Scientist: The target is the bacterial citrate lyase acyl carrier protein.

Target sequence: MNPSKMAVSGSLESSDVMVRVRPAEVLTLEIKSPVLEQYGEAIRETVAEVLADRGVTAAEIELIDRGALDCTIRARLQTALERSID

Starting antibody Fv, with heavy (HC) and light (LC) chains each numbered sequentially: VH: QVQLVQSGAEVKKPGASVKVSCKASGYTFTNYYINWVRQAPRQGLEWMGMILPYNGDTRYAQKFKDRVTMTRDTSTSTVYMELSSLRSEDTAVYYCARPDIVNGGLLPLHYWGQGTLVTVSS VL: DIVMTQTPLSLSVTPGQPASISCRSSESLLNGLGYNLLYWYLHKPGQPPQLLIYLASNRLSGVPDRFSGSGSGTDFTLKISRVEAEDVGVYYCMQSLKLPLTFGGGTKVEIK

The two are predicted to dock like this:
């Protein structure tokens, strides 16, 4: 279920994450997080799981984390992907 | 610790098929693509295709589309690449490779198996 | 397919001297979010390829700071400020903007 249009979820506020998705031929991902080096395995696994579960095989994704909990990252990514289908 | 362990070297005759395995450990197998890349003697690197183990979806390079089949077994965390109608030009080291996600982005080919030499004698 | 052209095909470098490798793509590698989807690998004998630089200019953690990547669009450069013996191998650029993923032809770096 690949994006068919650009979509955004979340914000750049403290404890939130902004997710931007666009259609593409290859899956590409940009992640900026203040804690990725320390807690990156959990964040990476959450992102990987959401993408795999939704069958995303081709998309451009930008994820800018401002200290969000894993559950917030999951929710914003899911919402952006849902919004990208229309 | 992410590891990709491939099956051993094979010698085949022209016209045969080969099936190379890539067993994954140290991560959630279904969450990441496995790519296949080969290198023939005195040649560069050549991407063959990829499989998403979650659902079995595949994308093949057009050059290999009619001869390659990639499959997975989620119960053993193993991906297979089968190349049929082998020719002497298919003599190469075959690698499986997994992406990684780092601060800054996705690395399409980051964790590599040790390589499997397939020799096709003409 | 996106064609990746590397120059030179080989370099013979005195230890401690700089090296520069060029990679040119047949299409722009900028994606819709403004990232250059260009990667540099080192392939040493007897080992699988190892990633050095991602997204044109980002050095992977653990890669020495003598390696740097630059460029945008269709023209990219890998520089090694001081070549060391451990840097010997074949360097490849790779693009991930379109399938198939395609590599440059490689640049062999040797110590003279």

All structures and effects on binding described here come from a structure prediction model, not from laboratory measurement.

What does HC V102I + LC L97I do in the first round?

Colleague: Predicted binding stays about the same. HC 102 only grazes target L36 and R44 with either side chain, and LC 97 stays at the fringe of target E25 and V26. Neighboring residues gain contacts without evident benefit, so the starting sequence remains the working design.

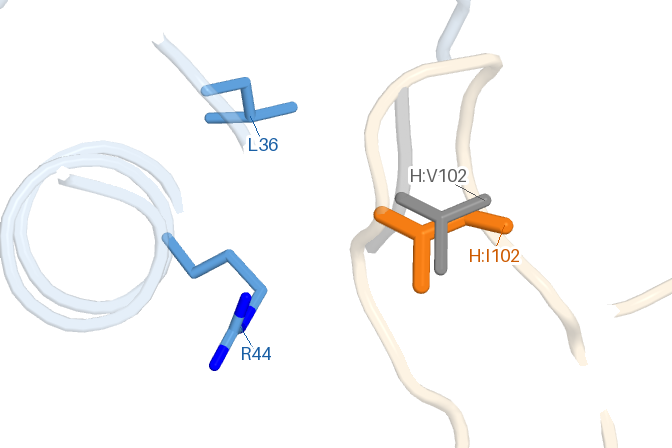
HC V102I beside target L36 and R44, with the old side chain gray, the new one orange and target residues blue. These views use one predicted model apiece and draw its polar contacts as dashes; the text goes by what most predictions agree on, which may be fewer bonds.

Scientist: What about HC Y32R+G105D?

Colleague: Predicted binding is far weaker. HC Y32 normally hydrogen-bonds to target E45 and rests against A48, while HC G105 skims the target strand from L29 to I31. The variant cannot be placed reliably on the target, so neither new charge can be singled out.

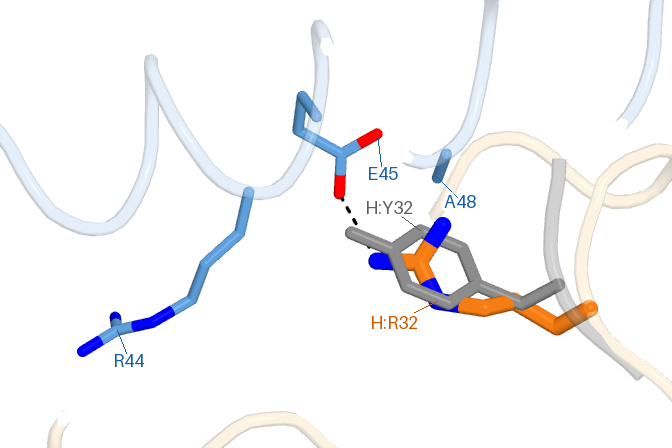
HC Y32R with target R44, E45 and A48.

Scientist: And HC I101L alone?

Colleague: It weakens predicted binding. Leucine keeps isoleucine's packing against target L29 and R44 and its backbone hydrogen bond to R44, and even adds contact with target I31. The contacts don't explain the loss.

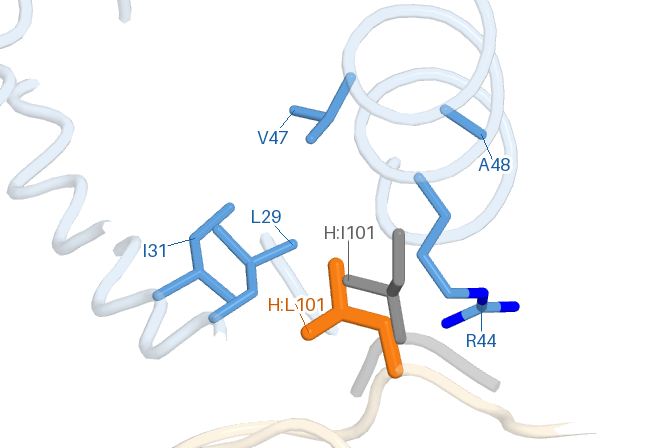
HC I101L among target L29, I31, R44, V47 and A48.

Scientist: How does HC G104Y + LC Y35R fare?

Colleague: There is little change in predicted binding. HC 104 loses its backbone hydrogen bond to target I31. LC 35 trades packing on target E30 and a hydrogen bond to E62 for a salt bridge with E30, close to the target's positive K32. Gains and losses may cancel.

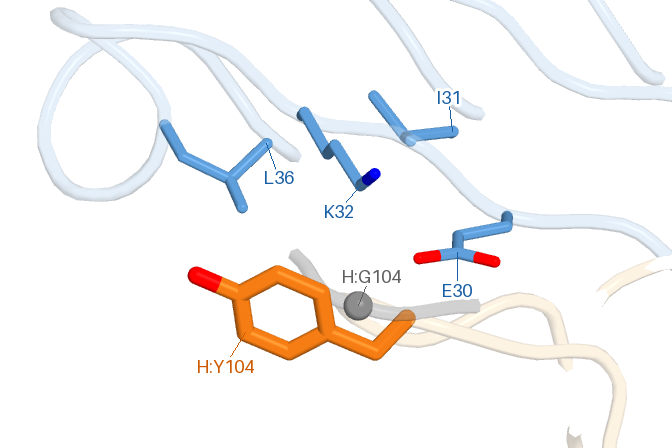
HC G104Y near target E30, I31, K32 and L36.

Scientist: What happens with LC S96G?

Colleague: Predicted binding holds level. Serine and glycine both merely brush target V26 and T28, so the hydroxyl seems to contribute little.

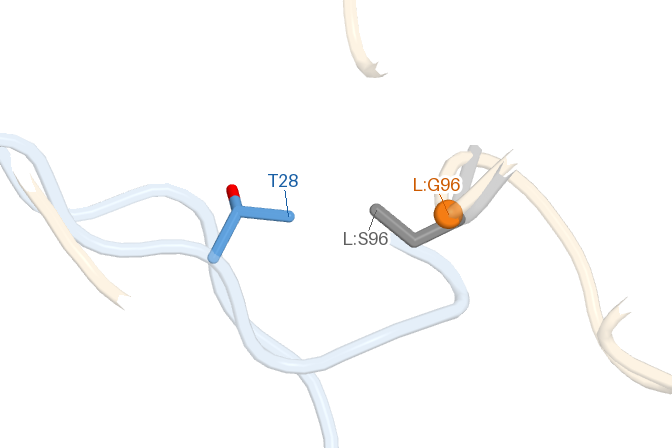
LC S96G beside target T28.

Scientist: And with HC D100Y + LC L55D?

Colleague: The pair leaves predicted binding much as it was. HC 100 loses a glancing contact with target R44, as does LC 55 with target E30. Elsewhere some packing disappears, while LC Y35 gains a hydrogen bond to target E30 and LC K98 a salt bridge to target E25.

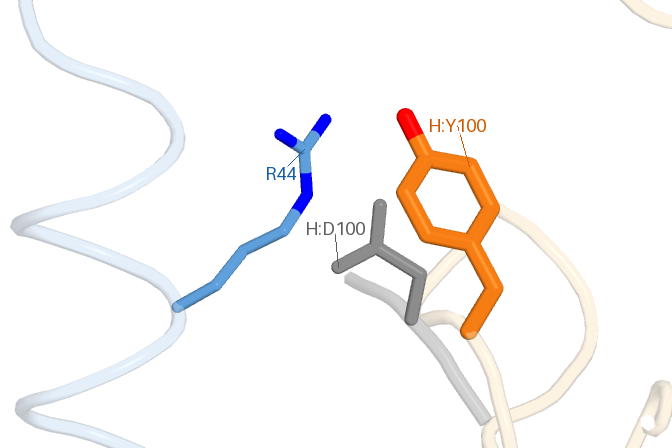
HC D100Y beside target R44.

Scientist: What comes of HC L106R + LC N31F?

Colleague: Much weaker predicted binding. HC L106 ordinarily lies against target L27 and L29 and pairs backbones with L29, while LC N31 contacts target E60. The variant has no dependable bound arrangement. Placing a charge against those leucines is a plausible cause, though the phenylalanine could contribute.

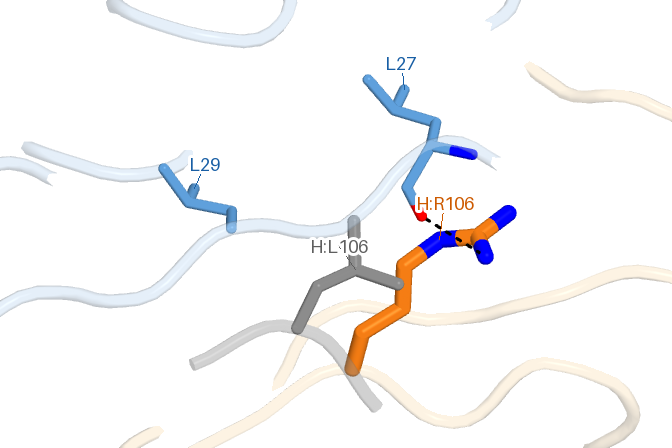
HC L106R with target L27 and L29.

Scientist: How about HC T30I + LC L33S?

Colleague: Predicted binding hardly moves. HC 30 only grazes target A52 either way. LC L33 spreads across target R22, E60, I61 and E62, whereas serine hydrogen-bonds to E60 through its backbone and side chain, perhaps making up for the lost packing. The working design is still the starting one.

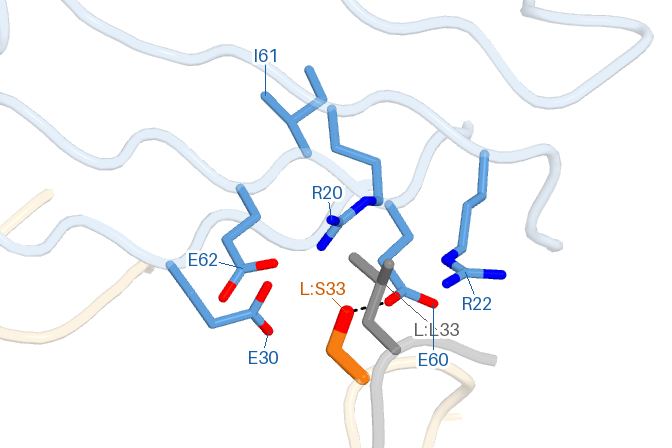
LC L33S among target R20, R22, E30, E60, I61 and E62.

Scientist: What does HC Y33I do?

Colleague: Predicted binding becomes far stronger. Tyrosine leans on target L27, while isoleucine sits against target T57 instead. A compact, branched hydrophobic side chain probably fits this spot better than a long aromatic one. As the only edit, HC Y33I earns the credit, and it enters the working design.

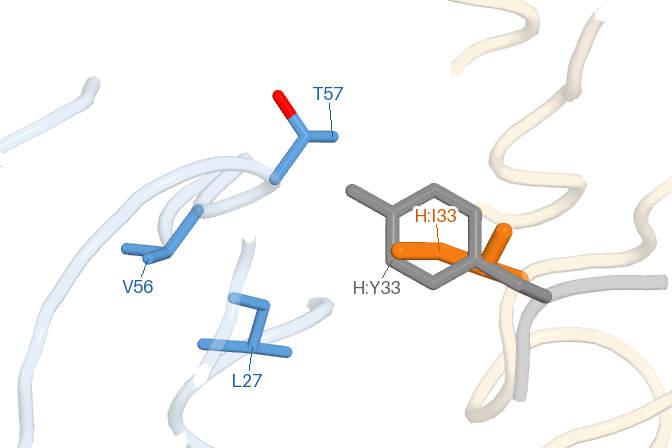
HC Y33I with target L27, V56 and T57.

Scientist: On that background, what about LC K98M?

Colleague: It makes no appreciable difference to predicted binding. Lysine rests against target E25, and methionine only skims E25 and V26. The positive charge appears dispensable, but with nothing gained, lysine stays.

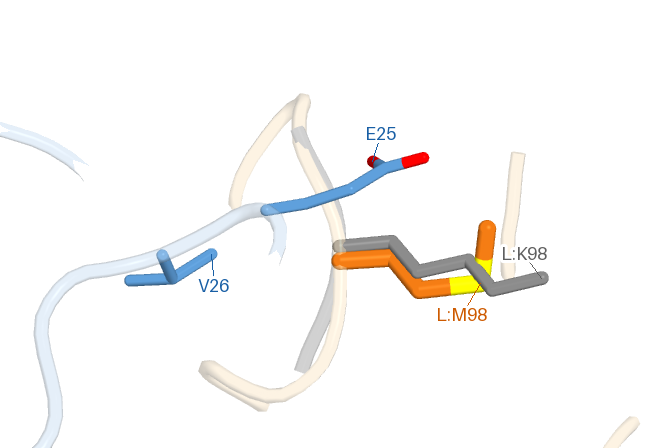
LC K98M near target E25 and V26.

Scientist: And HC N31L+L52F?

Colleague: This round gives weaker predicted binding. HC 31 still meets target A48 and E49, but leucine cannot make asparagine's hydrogen bond to target E45, and HC Y32 loses its own bond to E45. At HC 52, phenylalanine covers target A52, G55 and T57 just as leucine does. The lost bonds or the added bulk could be responsible.

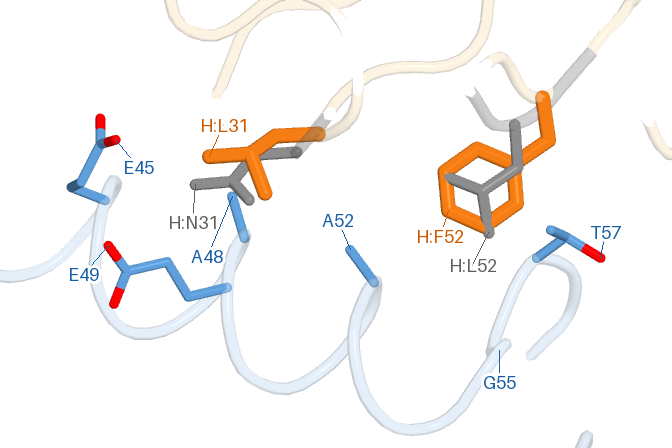
HC N31L+L52F with target E45, A48, E49, A52, G55 and T57.

Scientist: What is the result of HC G105P + LC Y35T?

Colleague: Predicted binding is stronger, and both edits join the working design. Proline, like glycine, only brushes target L29 and E30. Threonine gives up tyrosine's hydrogen bond to target E62 and touches E30 more lightly, and some packing elsewhere goes too. The contacts therefore don't explain the gain. Proline might steady the loop, but neither edit is isolated.

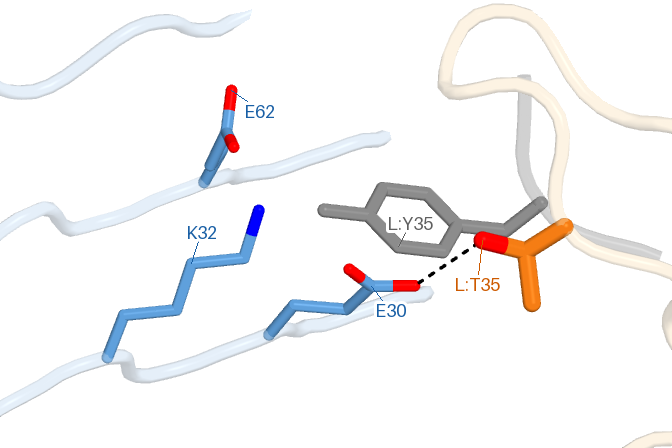
LC Y35T near target E30, K32 and E62.

Scientist: Then HC Y54K+P105I?

Colleague: Predicted binding strengthens again. Lysine keeps tyrosine's contact with target A52 and D53 and replaces the hydrogen bond to D53 with a salt bridge. Isoleucine settles against target E30, which proline only grazes. Charge pairing and closer packing could each help, and both edits carry forward.

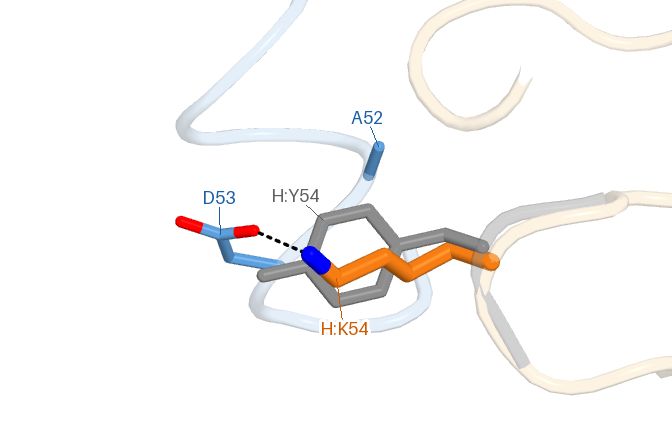
HC Y54K beside target A52 and D53.

Scientist: How does HC N31L + LC L97K compare?

Colleague: It is about even in predicted binding. HC 31 keeps target A48 and E49, and LC 97 stays peripheral to target E25 and V26. HC Y32 loses its hydrogen bond to target E45 at no evident cost. That points toward HC L52F in the earlier loss, although the background and partner edit differ.

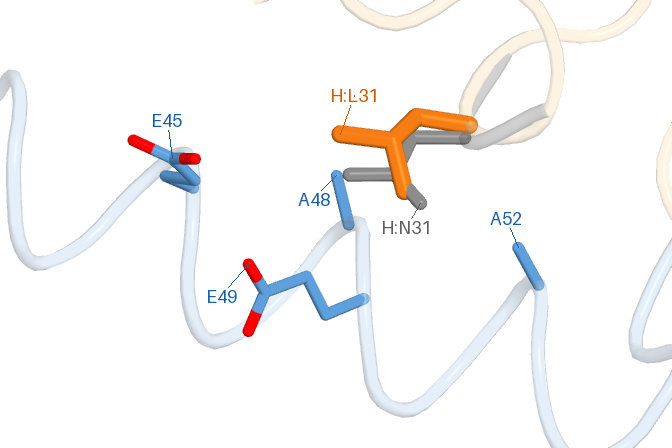
HC N31L with target E45, A48, E49 and A52.

Scientist: What about HC Y32D+K54Y?

Colleague: Predicted binding comes out weaker. Aspartate forms a salt bridge with target R44 but gives up tyrosine's contacts with target E45 and A48. HC 54 returns from a salt bridge to a hydrogen bond with target D53. This fits a useful role for lysine there, though losing the ring at HC 32 may matter too.

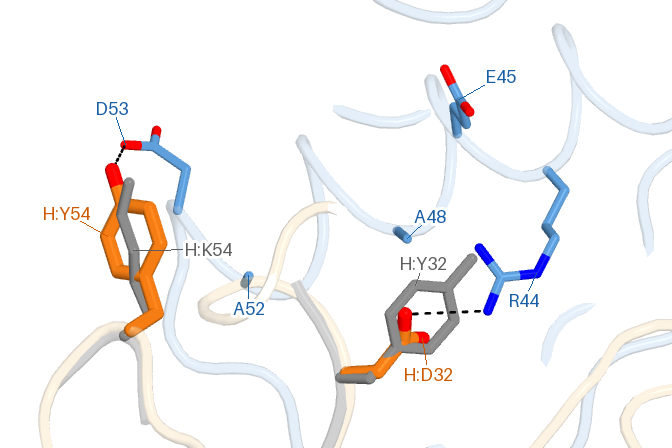
HC Y32D+K54Y with target R44, E45, A48, A52 and D53.

Scientist: And HC H110V + LC T35R?

Colleague: Predicted binding is essentially unchanged. Neither residue at HC 110 keeps contact with the target. At LC 35, a hydrogen bond that threonine now makes to target E30 becomes a salt bridge. Repulsion from nearby target K32, and packing lost by LC L33 and L37, may offset it.

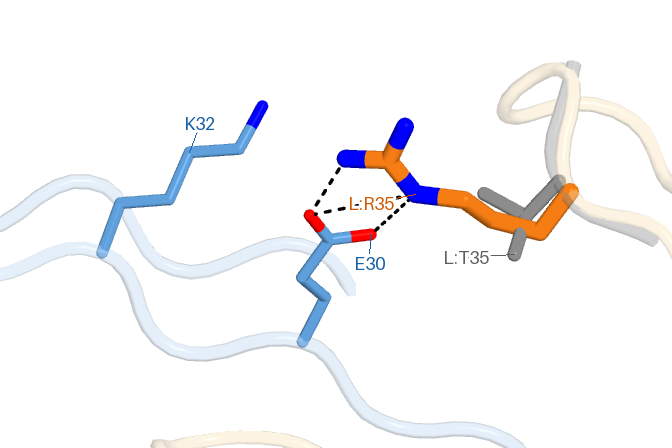
LC T35R near target E30 and K32.

Scientist: What does HC N31A give?

Colleague: Much the same predicted binding. Alanine still reaches target A48 but not E49, and HC Y32 again loses its bond to target E45. Neither lost contact seems essential.

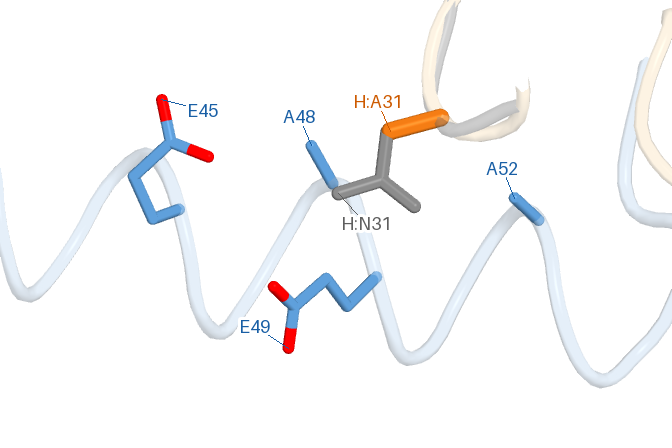
HC N31A with target E45, A48, E49 and A52.

Scientist: And HC I101Q?

Colleague: Predicted binding stays level, so the working design keeps isoleucine. Glutamine preserves the packing against target L29 and R44 and adds hydrogen bonding to R44. Since it is tolerated where leucine was not, albeit in an earlier background, hydrophobicity alone doesn't seem to govern this position.

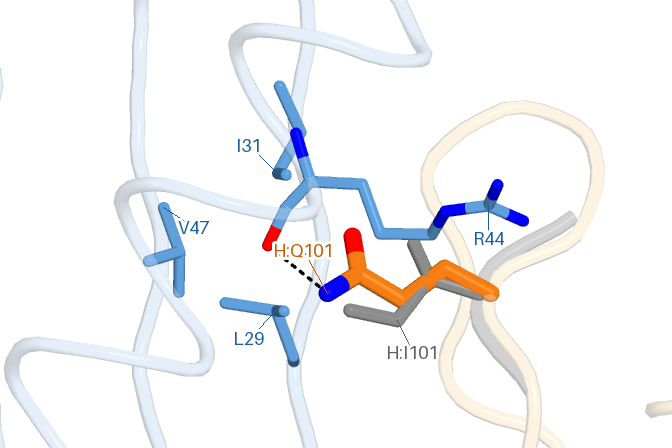
HC I101Q among target L29, I31, R44 and V47.

Scientist: Which design is best overall?

Colleague: The one carrying HC Y33I+Y54K+G105I + LC Y35T, whose predicted binding is far stronger than that of the starting design.

Its sequence: VH: QVQLVQSGAEVKKPGASVKVSCKASGYTFTNYIINWVRQAPRQGLEWMGMILPKNGDTRYAQKFKDRVTMTRDTSTSTVYMELSSLRSEDTAVYYCARPDIVNGILLPLHYWGQGTLVTVSS VL: DIVMTQTPLSLSVTPGQPASISCRSSESLLNGLGTNLLYWYLHKPGQPPQLLIYLASNRLSGVPDRFSGSGSGTDFTLKISRVEAEDVGVYYCMQSLKLPLTFGGGTKVEIK

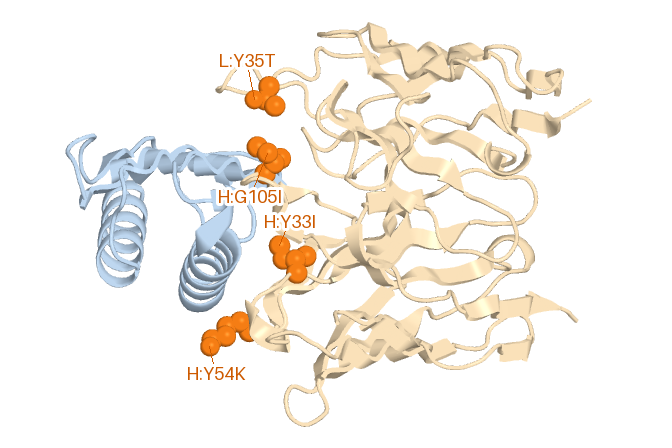
The whole final complex, with the target pale blue, the binder pale orange and side chains that differ from the start as orange spheres.

Scientist: So what does this target want from a binder?

Colleague: Most clearly, the predictions favor compact, hydrophobic isoleucine over tyrosine at HC 33, against target T57. They also favor a positive lysine at HC 54 facing target D53, with isoleucine at HC 105 and a small polar threonine at LC 35 beside target E30, though that evidence comes from paired edits.

The modelled interface also rests on HC G104 and L106 pairing backbones with target I31 and L29. Nonpolar side chains supply packing: HC L106 on target L27 and L29, HC I101 on target L29 and R44, and HC L52 on target A52, G55 and T57. HC Y32 lays its ring against target A48, and LC leucines cover target V26 and T28.

The predictions argue against leucine at HC 101 and, less certainly because the edits came in pairs, against charges at HC 32, aspartate at HC 105, arginine at HC 106 and phenylalanine at HC 52. Edits at fringe positions such as LC 96 and 97 offer little. A new salt bridge looks most promising where it preserves existing packing and has no like charge nearby.